Editing a minibinder against a bacterial glyoxalase-family protein

The target is a bacterial protein of the glyoxalase/bleomycin resistance protein/dioxygenase superfamily.

Target sequence: MNVRDLGQARTYYDEFMPLVGFEIFFAADEEFSYRPAGGKPGTYLFFYPALEDGDYSRHRPGLQHLAFMVKTREEVDRLHEWAVKRGANVLYEPQEFPQYGPTYYAVFWEGPDGVTLEAVCHR

Starting minibinder: MSHLERWKLVAKYIEKDVKNVKASAYEKEEDGKKNVYLSVEDKDSGVKVDILVNRKNHDALTVYKDEKGNLIVGSADYLSGKVDVEIF

A model of the two together, with the target as the first chain:
């Protein structure tokens, strides 16, 4: 993940990632990363300073969005509440998306630098 | 930090985090190009998985043993749009 400001992004994701069951993997001068908490297996996610100025867009070649898998619909709802309290631009409030699957329940919002973030439960 | 040095650092953290694996990074010259590989070895089975890490910075990695004990190693760049972040 490229970010405009490594320190500001770290502050955001240090608050967000525990809500999806992740913790710091390591941090260094020019990057930070997260892993599943409690020794669980899963995705290692890495963040770096962007080398060029520019606005994020999910409509250009590159990252369309990040999707965070959560276990319950209640977790999706709590993440929506967290995002709203921080003044996030909510793209889609928590709702079913039957075009993606029979139990697909998700929220979509804009994170740091305008990146599209999703929290999704498949139940 | 060089491309190889960065991947050696990642390998050290993987080795610390994932039980009973060895991890390292190395360069290999192929078709006139220097490629960097991340290598993960299951200490229990001796099975070794090497993946090409064609960039200094990757967006995501997966390193774990599945329910059958098979070592799974993979990486992703954001070339295909959506990235799933999950706990297995």
């Amino acid at each position: 993940m490229n970010v405009r400001d490594l320190g500001q992004a770290r502050t955001y994701y240090d608050e967000f990632m525990p809500l999806v069951g992740f913790e710091i993997f390591f941090a260094a001068d020019e990057e930070f990363s997260y892993r599943p908490a409690g020794g669980k297996p899963g995705t290692y996610l890495f963040f770096y300073p962007a080398l060029e100025d520019g606005d994020y867009s999910r409509h250009r070649p590159g990252l369309q969005h990040l999707a965070f898998m959560v276990k319950t619909r209640e977790e999706v709802d709590r993440l929506h509440e967290w995002a709203v309290k921080r003044g996030a631009n909510v793209l889609y409030e928590p709702q079913e998306f039957p075009q993606y699957g029979p139990t697909y329940y998700a929220v979509f919002w804009e994170g740091p630098d305008g990146v599209t973030l999703e929290a999704v439960c498949h139940r | 930090m060089s491309h190889l040095e960065r991947w050696k650092l990642v390998a050290k953290y993987i080795e610390k985090d994932v039980k009973n694996v060895k991890a390292s990074a190395y360069e290999k010259e192929e078709d006139g190009k220097k490629n960097v590989y991340l290598s993960v070895e299951d200490k229990d089975s001796g099975v070794k998985v090497d993946i090409l890490v064609n960039r200094k910075n990757h967006d995501a990695l997966t390193v774990y043993k599945d329910e059958k004990g098979n070592l799974i190693v993979g990486s992703a760049d954001y070339l295909s749009g959506k990235v799933d972040v999950e706990i297995f």

All structures and binding changes here are computed predictions rather than measurements.

What does V83I do in the binder's sixth strand?

Result: Predicted affinity is higher. Both residues rest against target L63 and L66 and form backbone hydrogen bonds with H65 and A67. Isoleucine probably fills this hydrophobic spot more fully while keeping the beta-branched shape that suits a strand. This mutant becomes the template, the best design so far and the base for further edits.

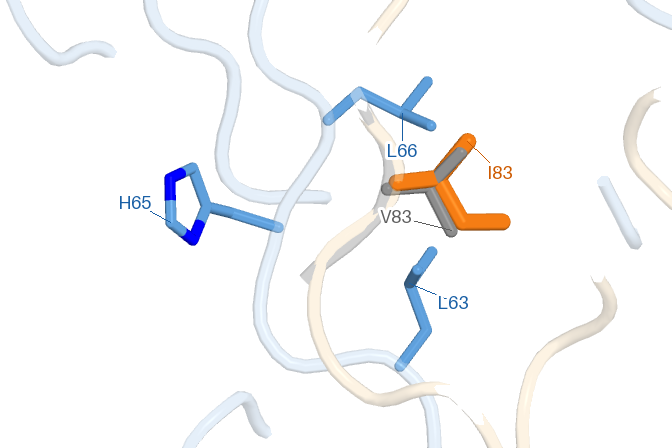
V83I, with the old side chain gray, the new one orange and target L63, H65 and L66 blue. The close-ups each come from a single predicted structure, whose polar contacts are dashed; the text goes by what most predictions agree on, which may be fewer bonds.

How does V85K+E86V+F88H fare at the binder's C-terminal end?

Result: It ranks far worse, with no reliable bound structure. In the template, V85 nestles among target F22, T43, L45 and F68, while E86 and F88 bond to the backbone of target T43 and P41. Burying a charged lysine in that largely oily pocket is a likely problem, though the edits are not separated.

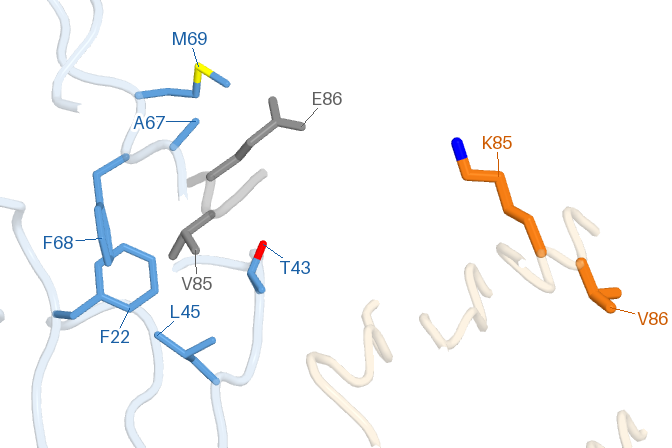
V85K+E86V overlaid on the template's pose, near target F22, T43, L45, F68 and M69.

What about I83P+E86M, in the sixth strand and the loop after it?

Result: Predicted affinity is far lower, and the binder's placement is uncertain. Proline has no amide hydrogen, so it could break the pairing of binder I83 with the target strand at H65 and A67. Replacing binder E86, which lies against target M69, may also contribute.

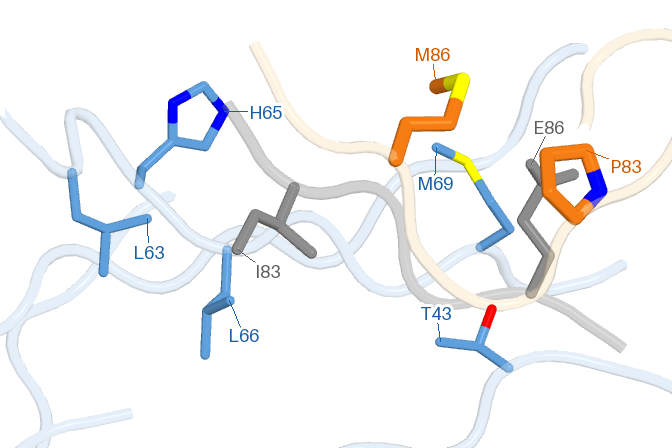
I83P+E86M on the template's pose, with target T43, L63, H65, L66 and M69.

What happens with the loop edit Y78E?

Result: The mutant is predicted to bind far more weakly. Binder Y78 leans on target G62, and glutamate trades its aromatic ring for a negative charge. This template tolerates the swap poorly, but without a dependable structure the reason is unclear.

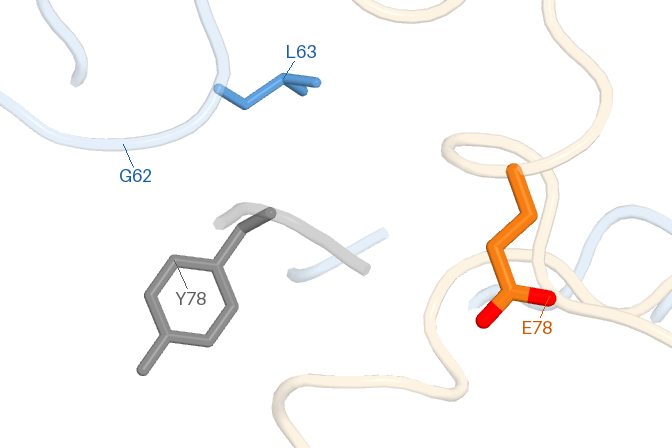
Y78E overlaid on the template's pose beside target G62 and L63.

How does R6E play out in the first helix?

Result: It ranks far worse, and no clear binding mode emerges. Binder R6 forms a salt bridge with target E31 and a hydrogen bond with Y48. Reversing its charge plausibly turns attraction to E31 into repulsion.

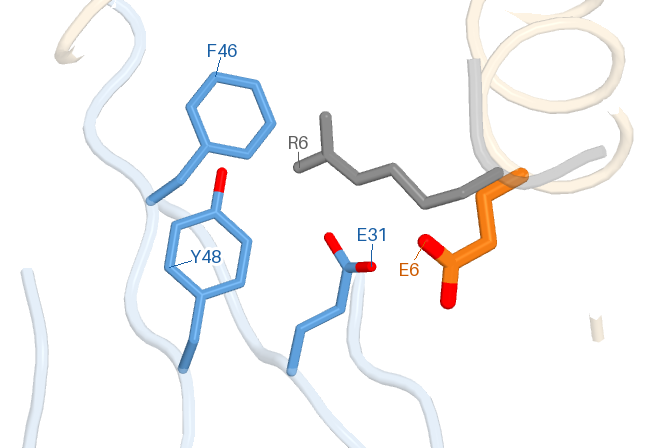
R6E on the template's pose, with target E31, F46 and Y48.

What comes of exchanging aromatics in Y78W+F88Y?

Result: Predicted affinity is much lower, with no trustworthy pose. The original rings lie against target G62 and against P41 and G42, respectively. Glycine lets a ring approach the backbone closely, so there may be little room for extra bulk, but either edit could be responsible.

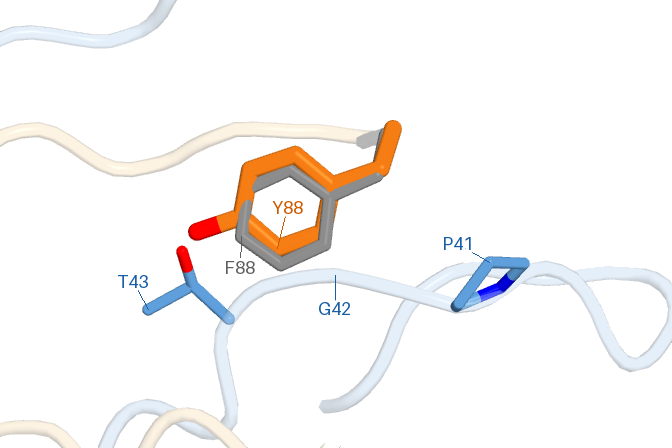
F88Y beside target P41, G42 and T43.

What does V63L do in the fourth strand?

Result: The modelled interface deteriorates. Binder V63 only grazes target Y44. Leucine gains a backbone hydrogen bond with target G42, and binder T62 gains a hydrogen bond to target T43. However, binder Y13, D17 and L61 lose their packing against target F26, F25 and F46, respectively. Those losses on the aromatic surface seem to outweigh the new bonds.

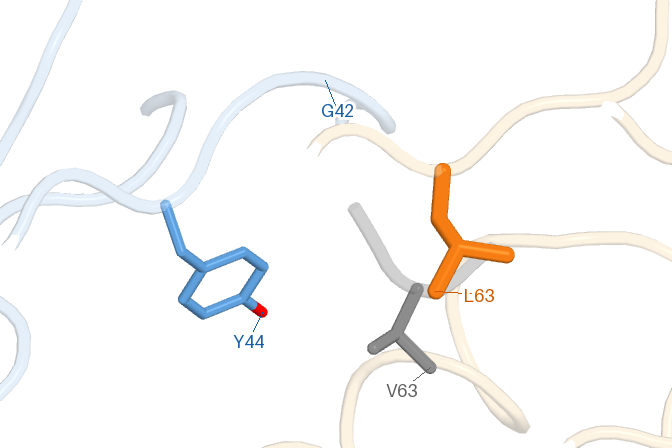
V63L with target G42 and Y44.

Where does N57K+I83Y+E86F land?

Result: Far worse than the template in rank, with its position on the target unresolved. The edits alter binder residues that touch target Y48, L63 and L66, and M69, respectively. Tyrosine may be too bulky for the spot that accepts isoleucine, although this mutant cannot single it out.

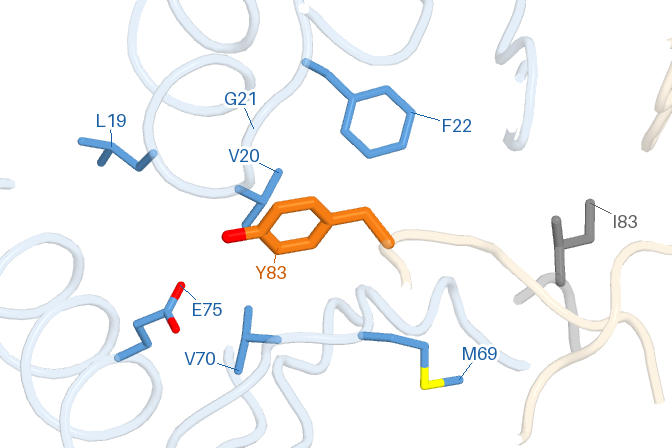
I83Y overlaid on the template's pose, with target residues including V20, F22 and M69.

What is the effect of Y13H in the first helix?

Result: The mutant is predicted to bind more tightly and becomes the template. Histidine keeps tyrosine's contacts with target F25 and F26 using a smaller ring, while binder V10 loses touch with F26. These contacts do not explain the gain.

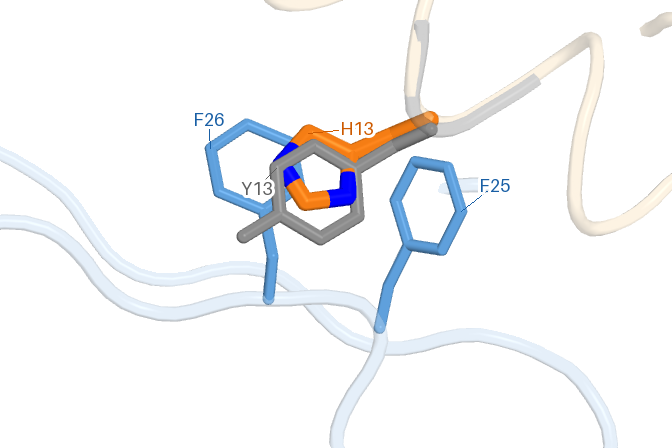
Y13H next to target F25 and F26.

How does the design respond to L61F+G81L?

Result: It ranks much worse and cannot be placed reliably. Binder L61, in the fourth strand, sits against target Y44 and F46, and binder G81, in a loop, bonds to the backbone of target Q64. Phenylalanine could crowd the aromatics, or the loop may need glycine's flexibility.

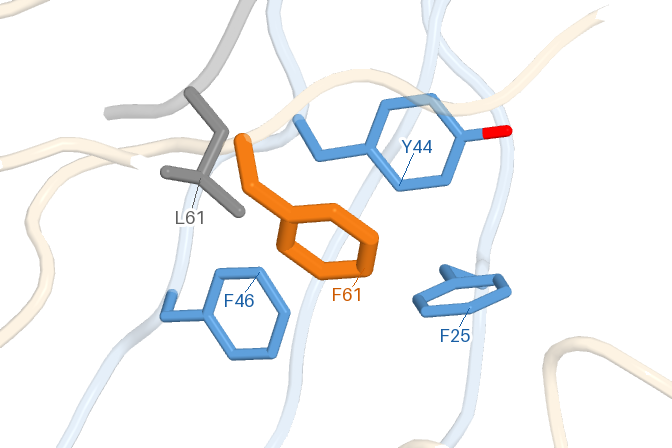
L61F among target F25, Y44 and F46.

What follows from the polar-to-nonpolar edits D17A+H58I+D59V?

Result: The modelled interface improves, and all three edits carry forward. In the helix, D17A gives up contacts with target F25, R35 and Y44, including a salt bridge, and meets P41 instead. H58I exchanges a backbone hydrogen bond to target Y48 for contact with F46. D59V replaces a hydrogen bond to target M1 with packing and keeps its backbone pairing with F46.

Elsewhere, binder R6, W7 and V10 pick up target F26, F46 and F25, respectively. Binder R6 stops packing against target Y48, and binder H13 leaves target F25 and F26. Better nonpolar coverage may explain the gain, but the credit belongs to the set.

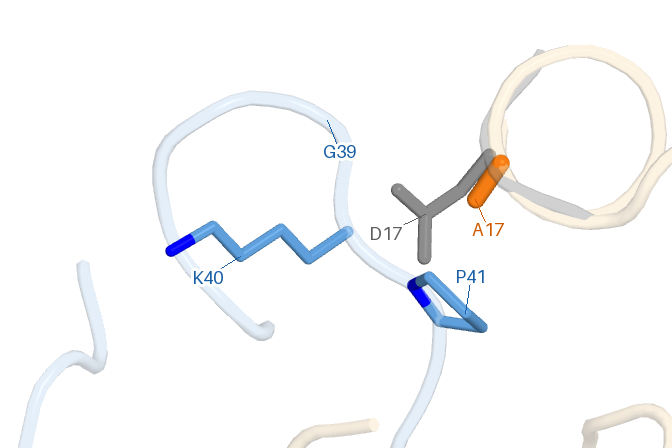
D17A near target G39, K40 and P41, with the old binder overlaid on the new pose.

What does A17G+F88I do to this template?

Result: Predicted affinity is far lower. Glycine only brushes target G39 and P41, while isoleucine keeps P41 but loses G42. Binder G81 also loses a backbone bond with target H65, and binder E86 its contact with target M69. Thinner packing and a helix loosened by glycine are both plausible causes.

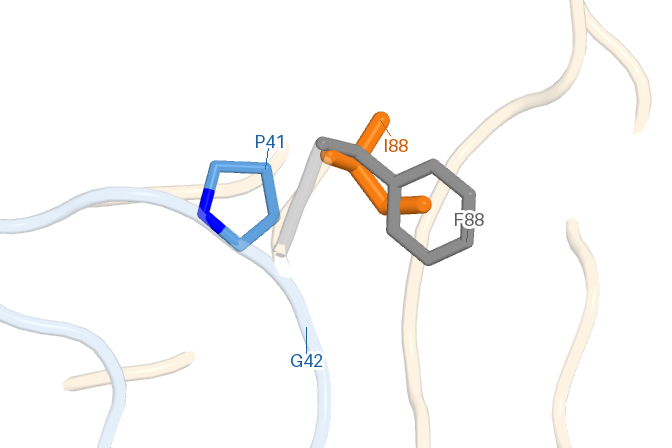
F88I with target P41 and G42.

How do the loop edits K68D+Y78E fare together?

Result: The mutant ranks far better and becomes the template. Binder position 68 has no stable target contact before or after, and position 78 keeps its backbone bond with target L63. The gains appear elsewhere: the backbone of binder I14 bonds to target Y44, and binder N57 and I58 engage target Y48. Y78E alone ranks far worse on an earlier template, so the difference could reflect K68D, the intervening edits or both.

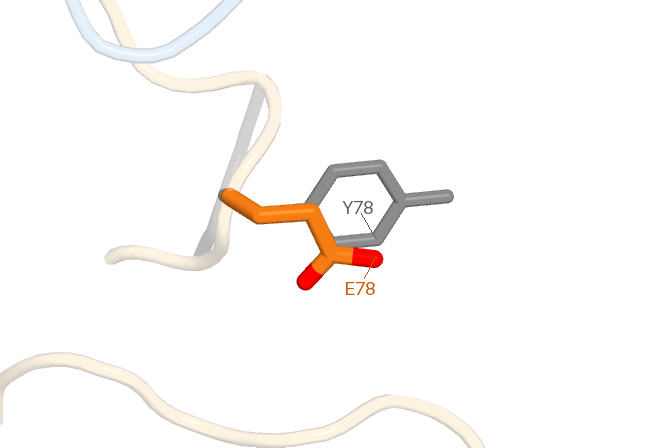
Y78E, with no target residue close enough to be drawn.

What about L9I+V63T+D84N, each similar in size to the residue it replaces?

Result: Predicted binding is much weaker, with no convincing complex. In the template, L9 touches target F25, V63 pairs with the backbone of target G42, and D84 lies against target M69. Beta-branching in the helix, added polarity in the fourth strand or the lost charge could each matter.

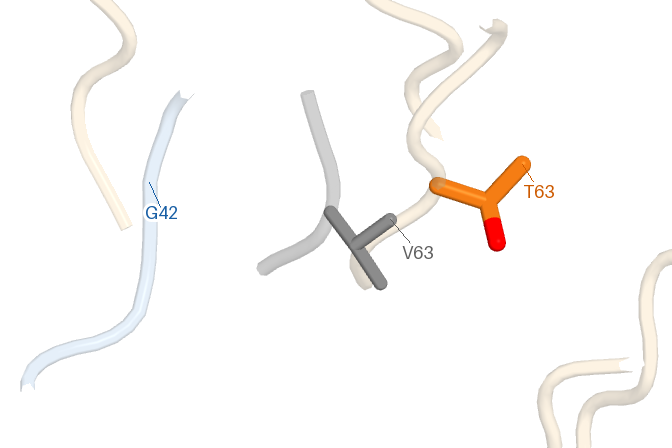
V63T overlaid on the template's pose beside target G42.

What does V85I do in the sixth strand?

Result: Predicted affinity is about the same, so the template keeps valine. Isoleucine preserves the pocket contacts and the backbone bonds with target A67 and M69, and also reaches L66. The pocket apparently accepts the extra carbon without rewarding it.

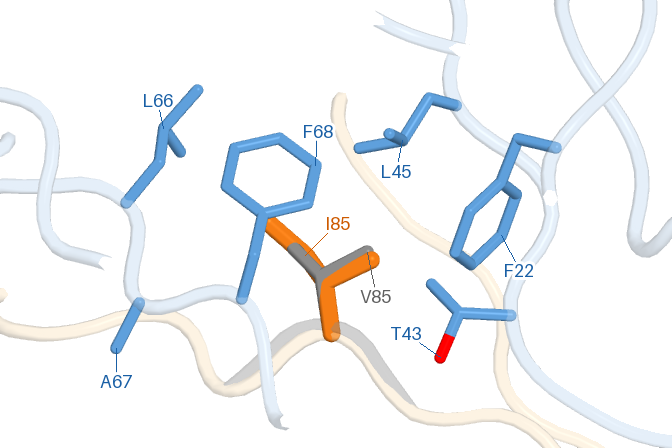
V85I among target F22, T43, L45, L66, A67 and F68.

How does A17V fare in the first helix?

Result: The modelled interface deteriorates. Valine reaches target G39 and K40 as well as P41, which binder Y64 now also touches. But binder I14 loses its bond to target Y44, and binder V85 and E86 lose packing against target A67 and M69. The larger side chain may nudge the binder out of place.

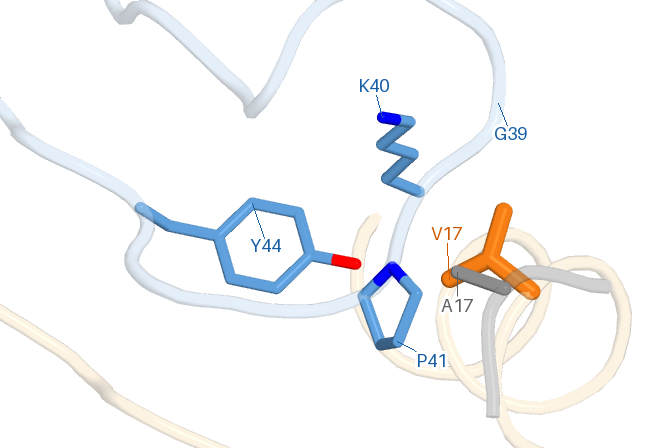
A17V with target G39, K40, P41 and Y44.

What happens with K16I+V18M+I58V?

Result: It ranks far worse, leaving the bound arrangement in doubt. Binder K16 and V18, around the end of the helix, only skim target G39 and P41, while binder I58 contacts target F46 and Y48. Shortening I58 might weaken that packing, or the other edits might disturb the helix end.

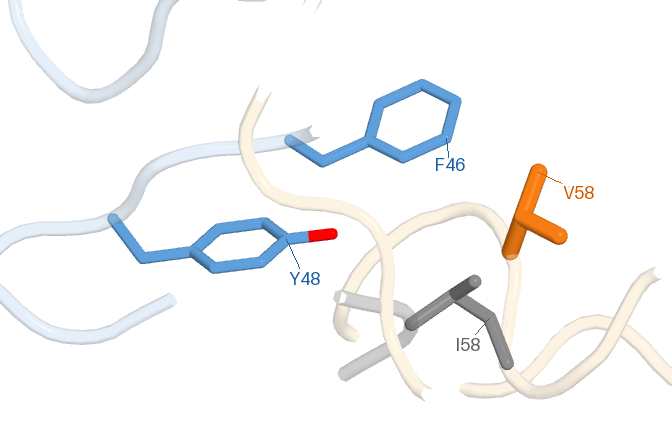
I58V on the template's pose, with target F46 and Y48.

The best design overall carries Y13H+D17A+H58I+D59V+K68D+Y78E+V83I. It ranks far better than the start, and its interface is predicted with confidence.

Final sequence: MSHLERWKLVAKHIEKAVKNVKASAYEKEEDGKKNVYLSVEDKDSGVKVDILVNRKNIVALTVYKDEDGNLIVGSADELSGKIDVEIF

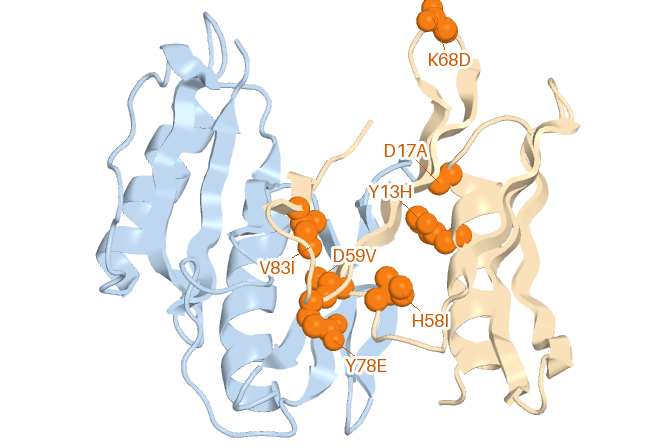
The final complex, with the target pale blue, the binder pale orange and side chains that differ from the start as orange spheres.

The predictions favor a binder that pairs its backbone with two target strands and their adjoining loops: binder positions 59 to 63 along target G42 to F46, and binder positions 78 to 85 along target L63 to M69. Branched hydrophobic side chains suit the sixth strand, with isoleucine at 83 and valine or isoleucine at 85. The binder's tail, E86, I87 and F88, extends the contact over target T43, F22 and P41.

Around the target's aromatic F25, F26, Y44 and F46, the favored design places nonpolar W7, L9, V10, I14, I58 and L61, along with histidine at 13. It also keeps arginine at 6 opposite target E31, valine at 59 against target M1, and a small alanine at 17 against target P41.

The predictions disfavor charge reversal at binder position 6 and extra bulk at 17 or 63. Lysine at 85, proline or tyrosine at 83, and replacements for G81 or F88 also look risky, though they appear only alongside other edits. Glutamate at 78 depends on its context, and a new local contact is worth weighing against what it costs elsewhere in the interface.